# Fitting a minibinder to a DNA alkylation repair protein

A surface that mixes charged and greasy side chains poses a double problem. A binder must strip water from the nonpolar patches while giving a partner to any charge it covers. This site, on a DNA alkylation repair protein from Microbacterium, has many arginines and lysines, with glutamates, tryptophans and aliphatic residues among them.

The target sequence is: MNVVHPSSEESILSQLATLGYASSSLADLRRSGIRYVSAIPVLVDALERETDDREAEEIVRALSVPWAKPVAIPALIRFFRRASDPTNLGARWATGSALEIIWDDAYFDELVDLATDVRYRRGREMVVLGFAKSKHPEANQVLLGLLADRDVNGHAVSALRKRKVRLPASVLGGLLRDDRTWVRKEAQKVLE

The starting design, a helical minibinder of 64 residues, is: SEIDEIEDIFEDVVEELIEKGDKKKLKKLYKAYKAFVKENKLDKSDSAYRDMIYRFEIYGLDED

Predicted complex (target, then binder):
Amino acid sequence: MNVVHPSSEESILSQLATLGYASSSLADLRRSGIRYVSAIPVLVDALERETDDREAEEIVRALSVPWAKPVAIPALIRFFRRASDPTNLGARWATGSALEIIWDDAYFDELVDLATDVRYRRGREMVVLGFAKSKHPEANQVLLGLLADRDVNGHAVSALRKRKVRLPASVLGGLLRDDRTWVRKEAQKVLE
Amino acid sequence: SEIDEIEDIFEDVVEELIEKGDKKKLKKLYKAYKAFVKENKLDKSDSAYRDMIYRFEIYGLDED
Repeated sequence: MNVVHPSSEESILSQLATLGYASSSLADLRRSGIRYVSAIPVLVDALERETDDREAEEIVRALSVPWAKPVAIPALIRFFRRASDPTNLGARWATGSALEIIWDDAYFDELVDLATDVRYRRGREMVVLGFAKSKHPEANQVLLGLLADRDVNGHAVSALRKRKVRLPASVLGGLLRDDRTWVRKEAQKVLE
Repeated sequence: SEIDEIEDIFEDVVEELIEKGDKKKLKKLYKAYKAFVKENKLDKSDSAYRDMIYRFEIYGLDED
């Protein structure tokens, strides 16, 4: 007899119920205001097994909370790399947003690897912005190198602005004349 | 600018309120943010707006 296979979300919610979390969806869990610390390992394990990017994105959203730090970070990094996400603006981007929210410099080298891998294109935007939160001594240098990367240079200059870095016009270069209005505005805020 | 400083404050307060699990204050903050955007005619194509709206959305607050 073939068992009807529950969706990944149904299976996760069943496991969470055994821990005392009675939510009808992962979105409801997020909305509950509950600090679901004991659910984090279940969500991390589920993310490691998930092969459907839509299902994975719901897990990633549930992990985009401060109490998932740092436990969720390795799984989020691995998913960022393996996501299909042909536009880079779906599940991969959402994963970068989670990493920005639960940023931890213990993973600085891995986060640099994600941010500087041009294959991920705009999927790296929020990882790049996350360097605004870094206390690592190389964070400014990483961001400066990304000013040349058109896919993420808006978020790089935003991160530098948040860090209160000021740069001469020669370094900002074409960002002051970028065809994107929001990028020109961010560059102007960083100008010496 | 003053507007940029206020946007940074919204980001910091959102993170703080989520850590506390303070849903009532998060809802008030969301309403204040929408009013701030409207009154200052902020460009909704800007990354600051899009990134902030995503944060409210993942914490269960919807745009009305």

All structures and changes in binding described here are computational predictions, with nothing measured. Each trial makes replacements in the parent, the best design so far, and is compared with it. The parent changes only when a variant improves on it.

## Helix 3 and the charged face of helix 1

What happens when helix 3 receives Y54H/I58E? Predicted binding is much weaker. In the parent, Y54 lies against the target's R61, W93, A94 and S97, while I58 rests on R61 and makes a backbone hydrogen bond to R30. The variant sits differently, with H54 against the target's M126 and E58 lacking a steady partner. Losing nonpolar surface is a likely cause, though the share of each replacement is unknown.

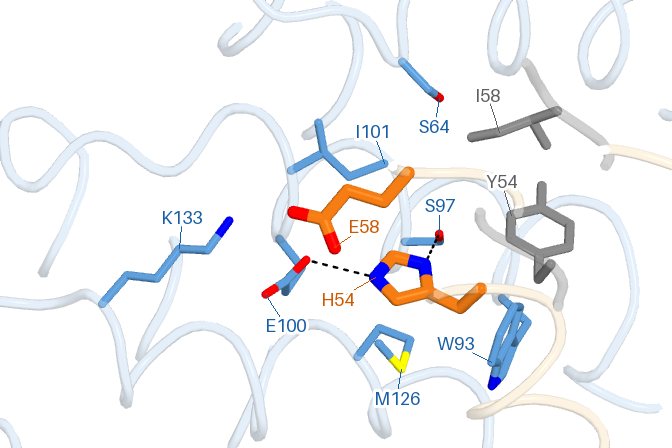
Y54H/I58E near the target's W93, S97 and M126, with old side chains gray, new ones orange and target residues blue. Dashes in these pictures mark polar contacts in a single prediction; the description keeps to bonds found in a majority of the models.

How does the binder respond to D8R, a charge reversal in helix 1? Its predicted binding weakens. D8 forms salt bridges with the target's R161 and K162, whereas R8, in a different pose, pairs with the target's E58 and lies near its R54. The original basic patch probably repels arginine.

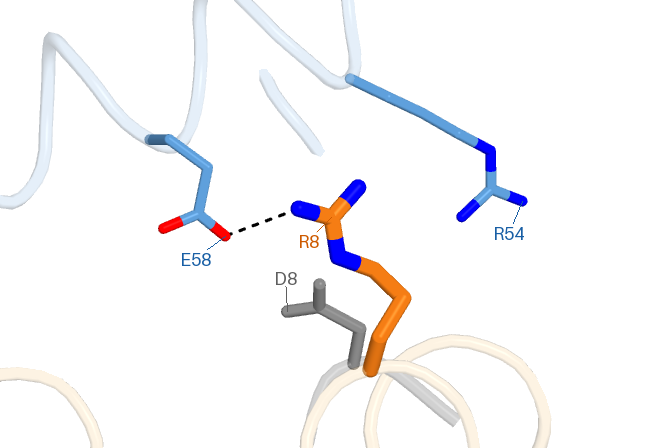
D8R with the target's R54 and E58, the old binder laid onto the new pose.

What comes of E19L/R50D, in helices 1 and 3? Weaker binding is predicted. Leucine keeps E19's contact with the target's P66, but the salt bridge and backbone hydrogen bond to R35 disappear. D50 removes a positive charge from beside the target's R122 yet finds no lasting partner. The lost R35 pairing may matter, but the replacements are not separated here.

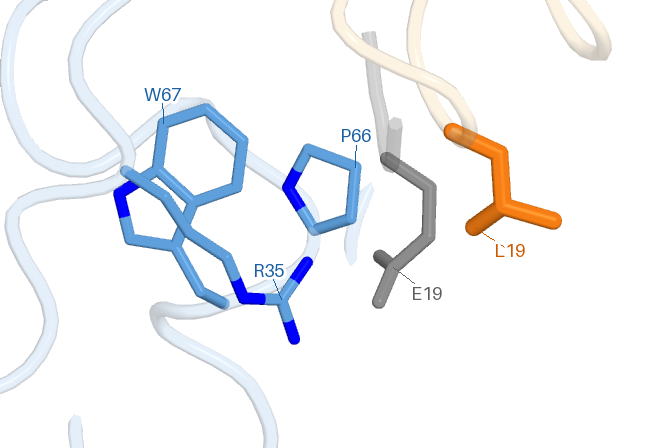
E19L beside the target's R35, P66 and W67.

Does shortening an acid in helix 3 with E57D make a difference? Predicted binding is about the same. Aspartate still forms the salt bridge with the target's R61, so this position appears to tolerate a shorter reach. Some charge pairs along helix 1 rearrange too, and the parent is kept.

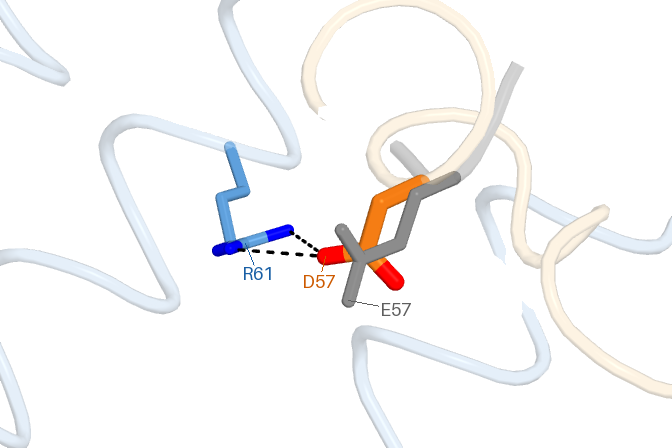
E57D with the target's R61.

## The length of helix 3 and its neighbors

How does S47A/I58S fare, with a replacement near each end of helix 3? Predicted binding becomes much weaker. Alanine touches the target's W182 as serine did, but S58 only grazes R30 and R61, where isoleucine had a backbone hydrogen bond and close packing. The contacts point toward position 58 as the larger loss, without proving it.

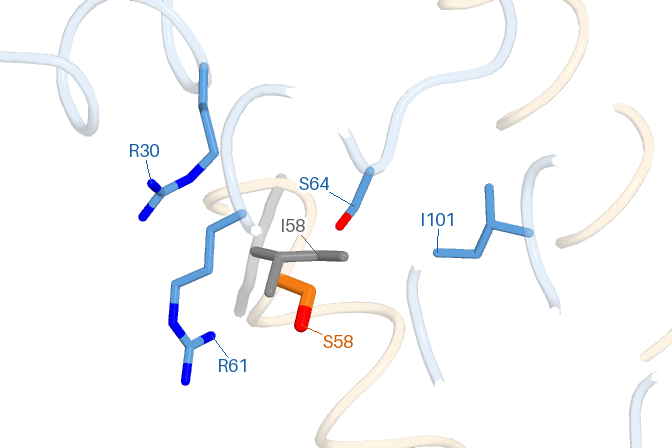
I58S among the target's R30, R61, S64 and I101.

What about the branched, nonpolar side chains of Y54I/E57V? They give far weaker predicted binding, and the model cannot place the binder reliably. The variant gives up the ring that lay against the target's W93, A94 and S97, along with the acid that paired with R61. Either loss could contribute, as could valine's modest preference for helices.

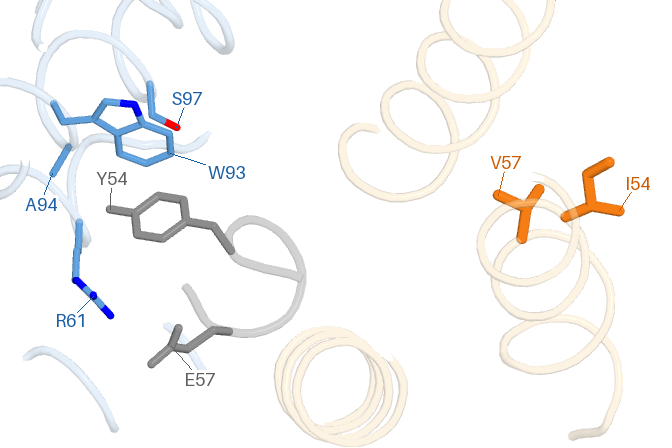
Y54I/E57V laid onto the parent's pose, near the target's R61, W93, A94 and S97.

Where does E19L/Y54F lead? To weaker predicted binding, with a shifted pose. F54 meets the same target residues as tyrosine, while L19 loses the bonds to the target's R35 and scarcely reaches P66. Both trials containing E19L so far lose R35, which makes that loss a plausible cause, although tyrosine's hydroxyl may also count.

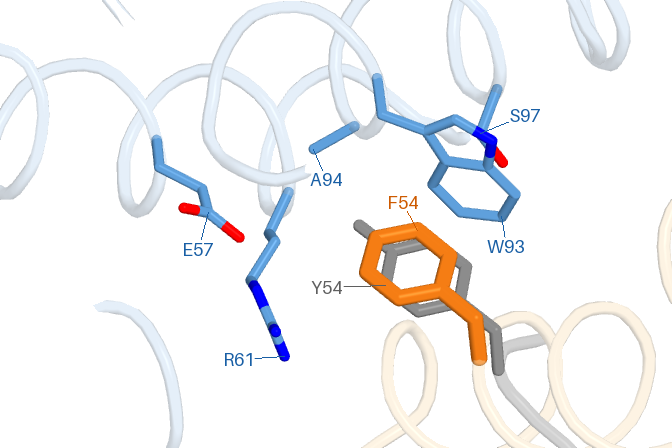
Y54F against the target's R61, W93, A94 and S97.

What is the effect of E11D/E57Q, in helices 1 and 3? Predicted binding hardly changes, and the parent stays. D11 pairs with the target's R161 as well as K162. Q57 loses the salt bridge to R61 but makes a backbone hydrogen bond to R30, and the binder's R50 gains the target's W93 and E125. The R61 bridge seems dispensable here, perhaps because these gains offset it.

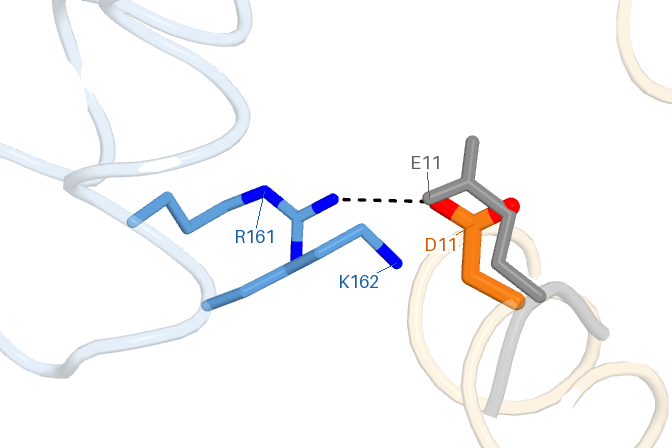
E11D with the target's R161 and K162, the old binder laid onto the new pose.

How does helix 3 take D51E/E57I? Predicted binding is far weaker, with no dependable pose. In the parent, D51 touches the target's M126 and hydrogen bonds to H155, while E57 pairs with R61. A longer acid may fit poorly beside M126, or isoleucine may be unsuitable at 57, but the contacts cannot decide this.

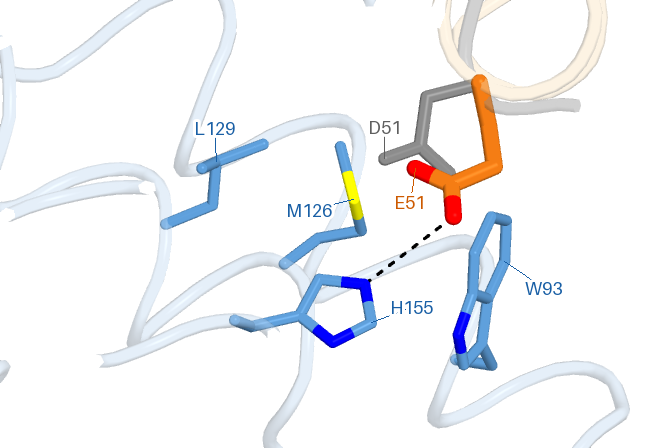
D51E near the target's W93, M126, L129 and H155.

What does D51W do on its own? It makes predicted binding stronger, and the variant becomes the parent. Tryptophan gives up aspartate's hydrogen bond to the target's H155 but spreads across W93, M126 and L129. Elsewhere, the binder's S47 hydrogen bonds to H155 and its R55 reaches I101. A broad ring probably suits this greasy patch because it buries nonpolar surface without the cost of taking a charge out of water.

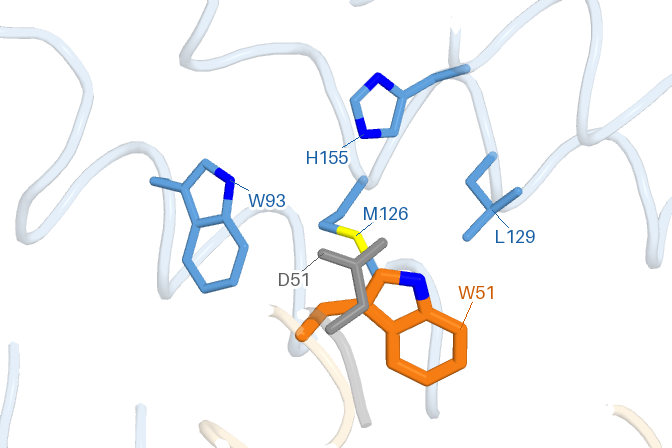
D51W among the target's W93, M126, L129 and H155.

## Around the target's E100 and the start of helix 1

What follows from D4P/R55A? Binding is predicted to be much weaker, and the binder's placement becomes uncertain. D4, early in helix 1, had a salt bridge with the target's K189. R55, in helix 3, paired with E100, hydrogen bonded to S97 and lay against I101. Alanine cannot replace that long charged side chain, and proline removes an acid and may distort its helix, so both are suspects.

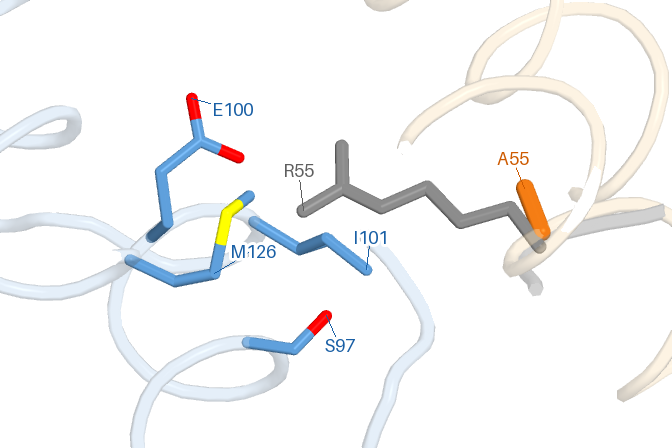
R55A laid onto the parent's pose, with the target's S97, E100, I101 and M126.

And R55K/Y59F, both in helix 3? Predicted binding is stronger, so both replacements are carried forward. K55 keeps the salt bridge to the target's E100, but loses S97 and I101 and lies near the like-charged K133. F59 stays against V65 without tyrosine's hydrogen bond to the S64 backbone. Along helix 1, D8 gains the target's K189 and E11 gains R161, while other salt bridges vanish, including that from E19 to R35. These mixed changes do not clearly explain the improvement.

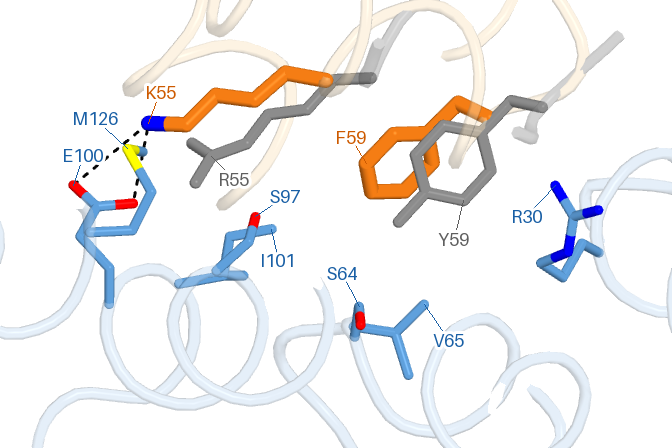
R55K/Y59F with the target's S64, V65, S97, E100 and I101.

## The turn between helices 1 and 2 and the edges of the site

Does K23E, a charge reversal in helix 2, alter the outcome? Predicted binding stays about level, and the parent is retained. K23 touches the target's R31 and hydrogen bonds to its backbone, while E23 only brushes R31 and G33. The lysine's contact apparently contributes little, and the acid forms no salt bridge in its place.

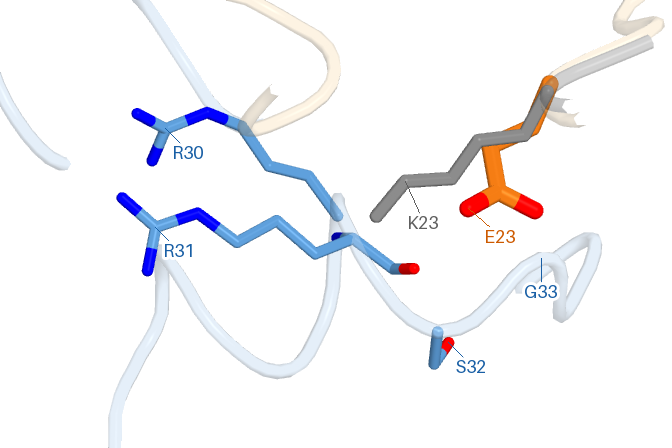
K23E beside the target's R30, R31, S32 and G33.

What does E19L do alone in this parent? It leaves predicted binding essentially unchanged and is not adopted. Glutamate and leucine both merely skim the target's P66. Because E19 has already lost its salt bridge to R35, there is probably little left to give up, unlike in the earlier trials containing E19L.

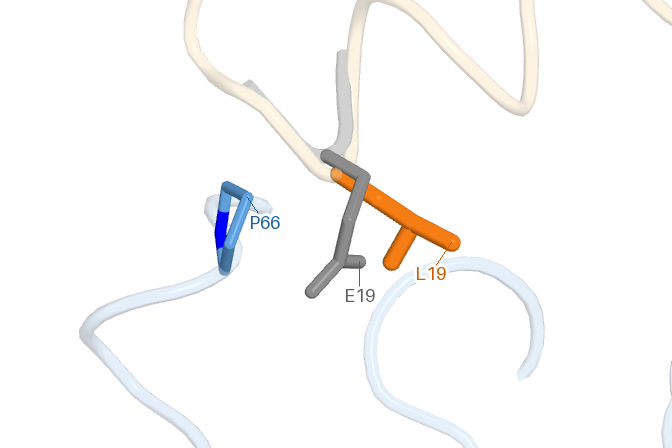
E19L near the target's P66.

How does D8E/F59S turn out? Predicted binding is much weaker, and no pose emerges with any certainty. In the parent, D8 pairs with the target's R161 and K189, and F59 covers V65. Glutamate preserves the charge, whereas serine discards a whole ring, so F59S is the likelier cause, though neither is tested alone.

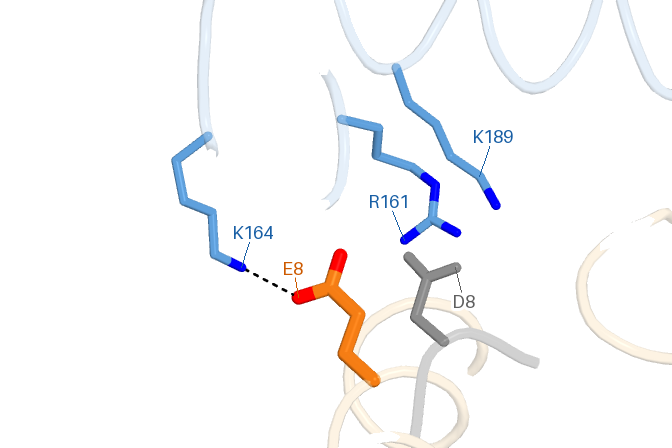
D8E near the target's R161, K164 and K189.

What happens with E19D/G21N, at the end of helix 1 and in the following loop? Predicted binding strengthens, making this the new parent. D19 remains marginal beside the target's P66. Where glycine hardly reached W67, N21 rests against that ring and hydrogen bonds to the backbone of G33. The binder's F59 also gains P66, although a few packing contacts elsewhere lapse. Asparagine suits many turns and its new contacts offer a plausible explanation, but its effect is not isolated.

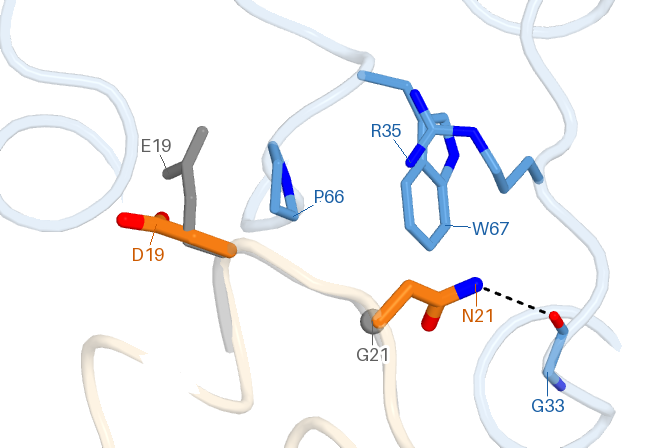
E19D/G21N with the target's G33, R35, P66 and W67.

What results from Y54H/G60E, in helix 3 and the loop after it? Much weaker binding is predicted, with the binder's position unresolved. Y54 had covered the target's W93, A94 and S97, and G60 lay at the fringe of R30 and R31. Histidine is smaller and more polar than tyrosine and may cover this patch poorly, consistent with the earlier Y54H variant. Losing glycine's flexibility could also hurt.

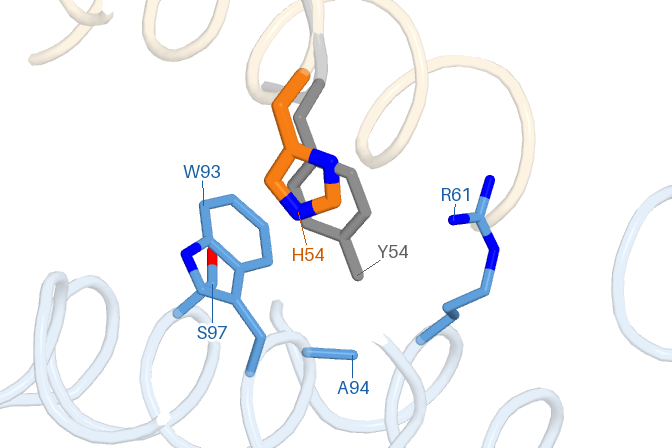
Y54H laid onto the parent's pose, with the target's R61, W93, A94 and S97.

How does E15G/K23P, in helices 1 and 2, compare with the parent? Its predicted binding is weaker. G15 has no stable contact, losing E15's salt bridge to the target's K133 along with its nearness to the like-charged E100. P23 touches G33 instead of hydrogen bonding to the R31 backbone. Since K23E lost that bond harmlessly, the missing salt bridge or the tendency of glycine and proline to disrupt helices seems a better explanation.

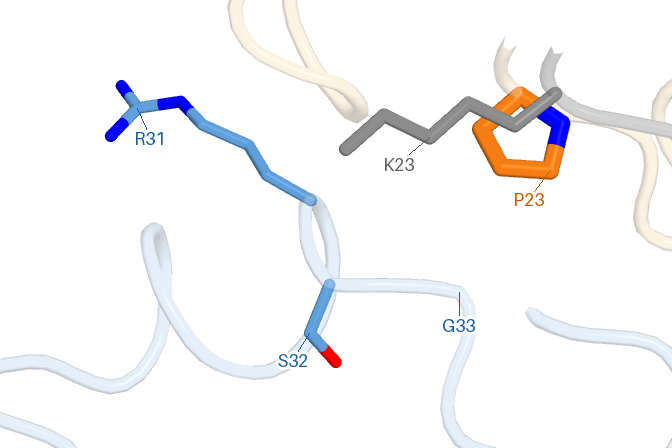
K23P beside the target's R31, S32 and G33.

## The whole interface

The best design carries E19D/G21N/D51W/R55K/Y59F. Its predicted binding is much stronger than that of the starting design, and its interface is modelled with confidence.

Its sequence is: SEIDEIEDIFEDVVEELIDKNDKKKLKKLYKAYKAFVKENKLDKSDSAYRWMIYKFEIFGLDED

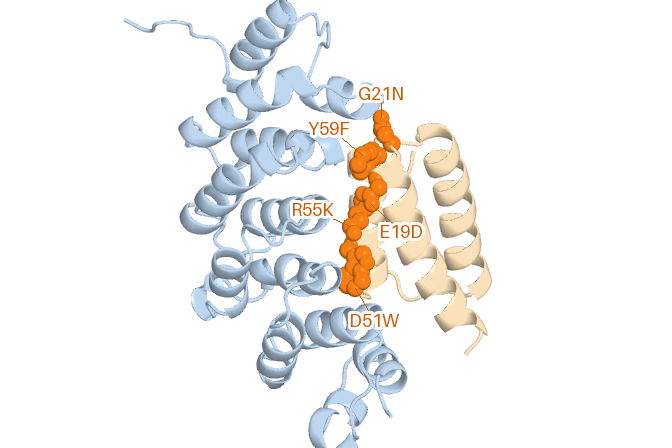
The final complex, with the target pale blue, the binder pale orange and side chains that differ from the start as orange spheres.

What does this target want from a binder? The predictions favor a largely nonpolar face on helix 3. Tryptophan at binder position 51, covering the target's M126, L129 and H155, is the only improvement traced to a single replacement. Beside it they favor tyrosine at 54 against W93, A94 and S97, isoleucine at 58 against R30, R61 and S64, and phenylalanine at 59 against V65 and P66.

Around that face, the predictions favor matched charges: acids at binder positions 8, 11 and 15 for the target's R161, K162, K189 and K133, and a basic residue at 55 for E100. Asparagine at 21 fits beside the target's G33 and W67. Position 57 accepts acids or glutamine, while 19 and 23 tolerate some change in the later parents.

The predictions argue against arginine at binder position 8. With less certainty, because these replacements come in pairs, they also discourage smaller or more polar residues at 54, 58 and 59, alanine at 55, valine or isoleucine at 57, and glycine or proline within the helices.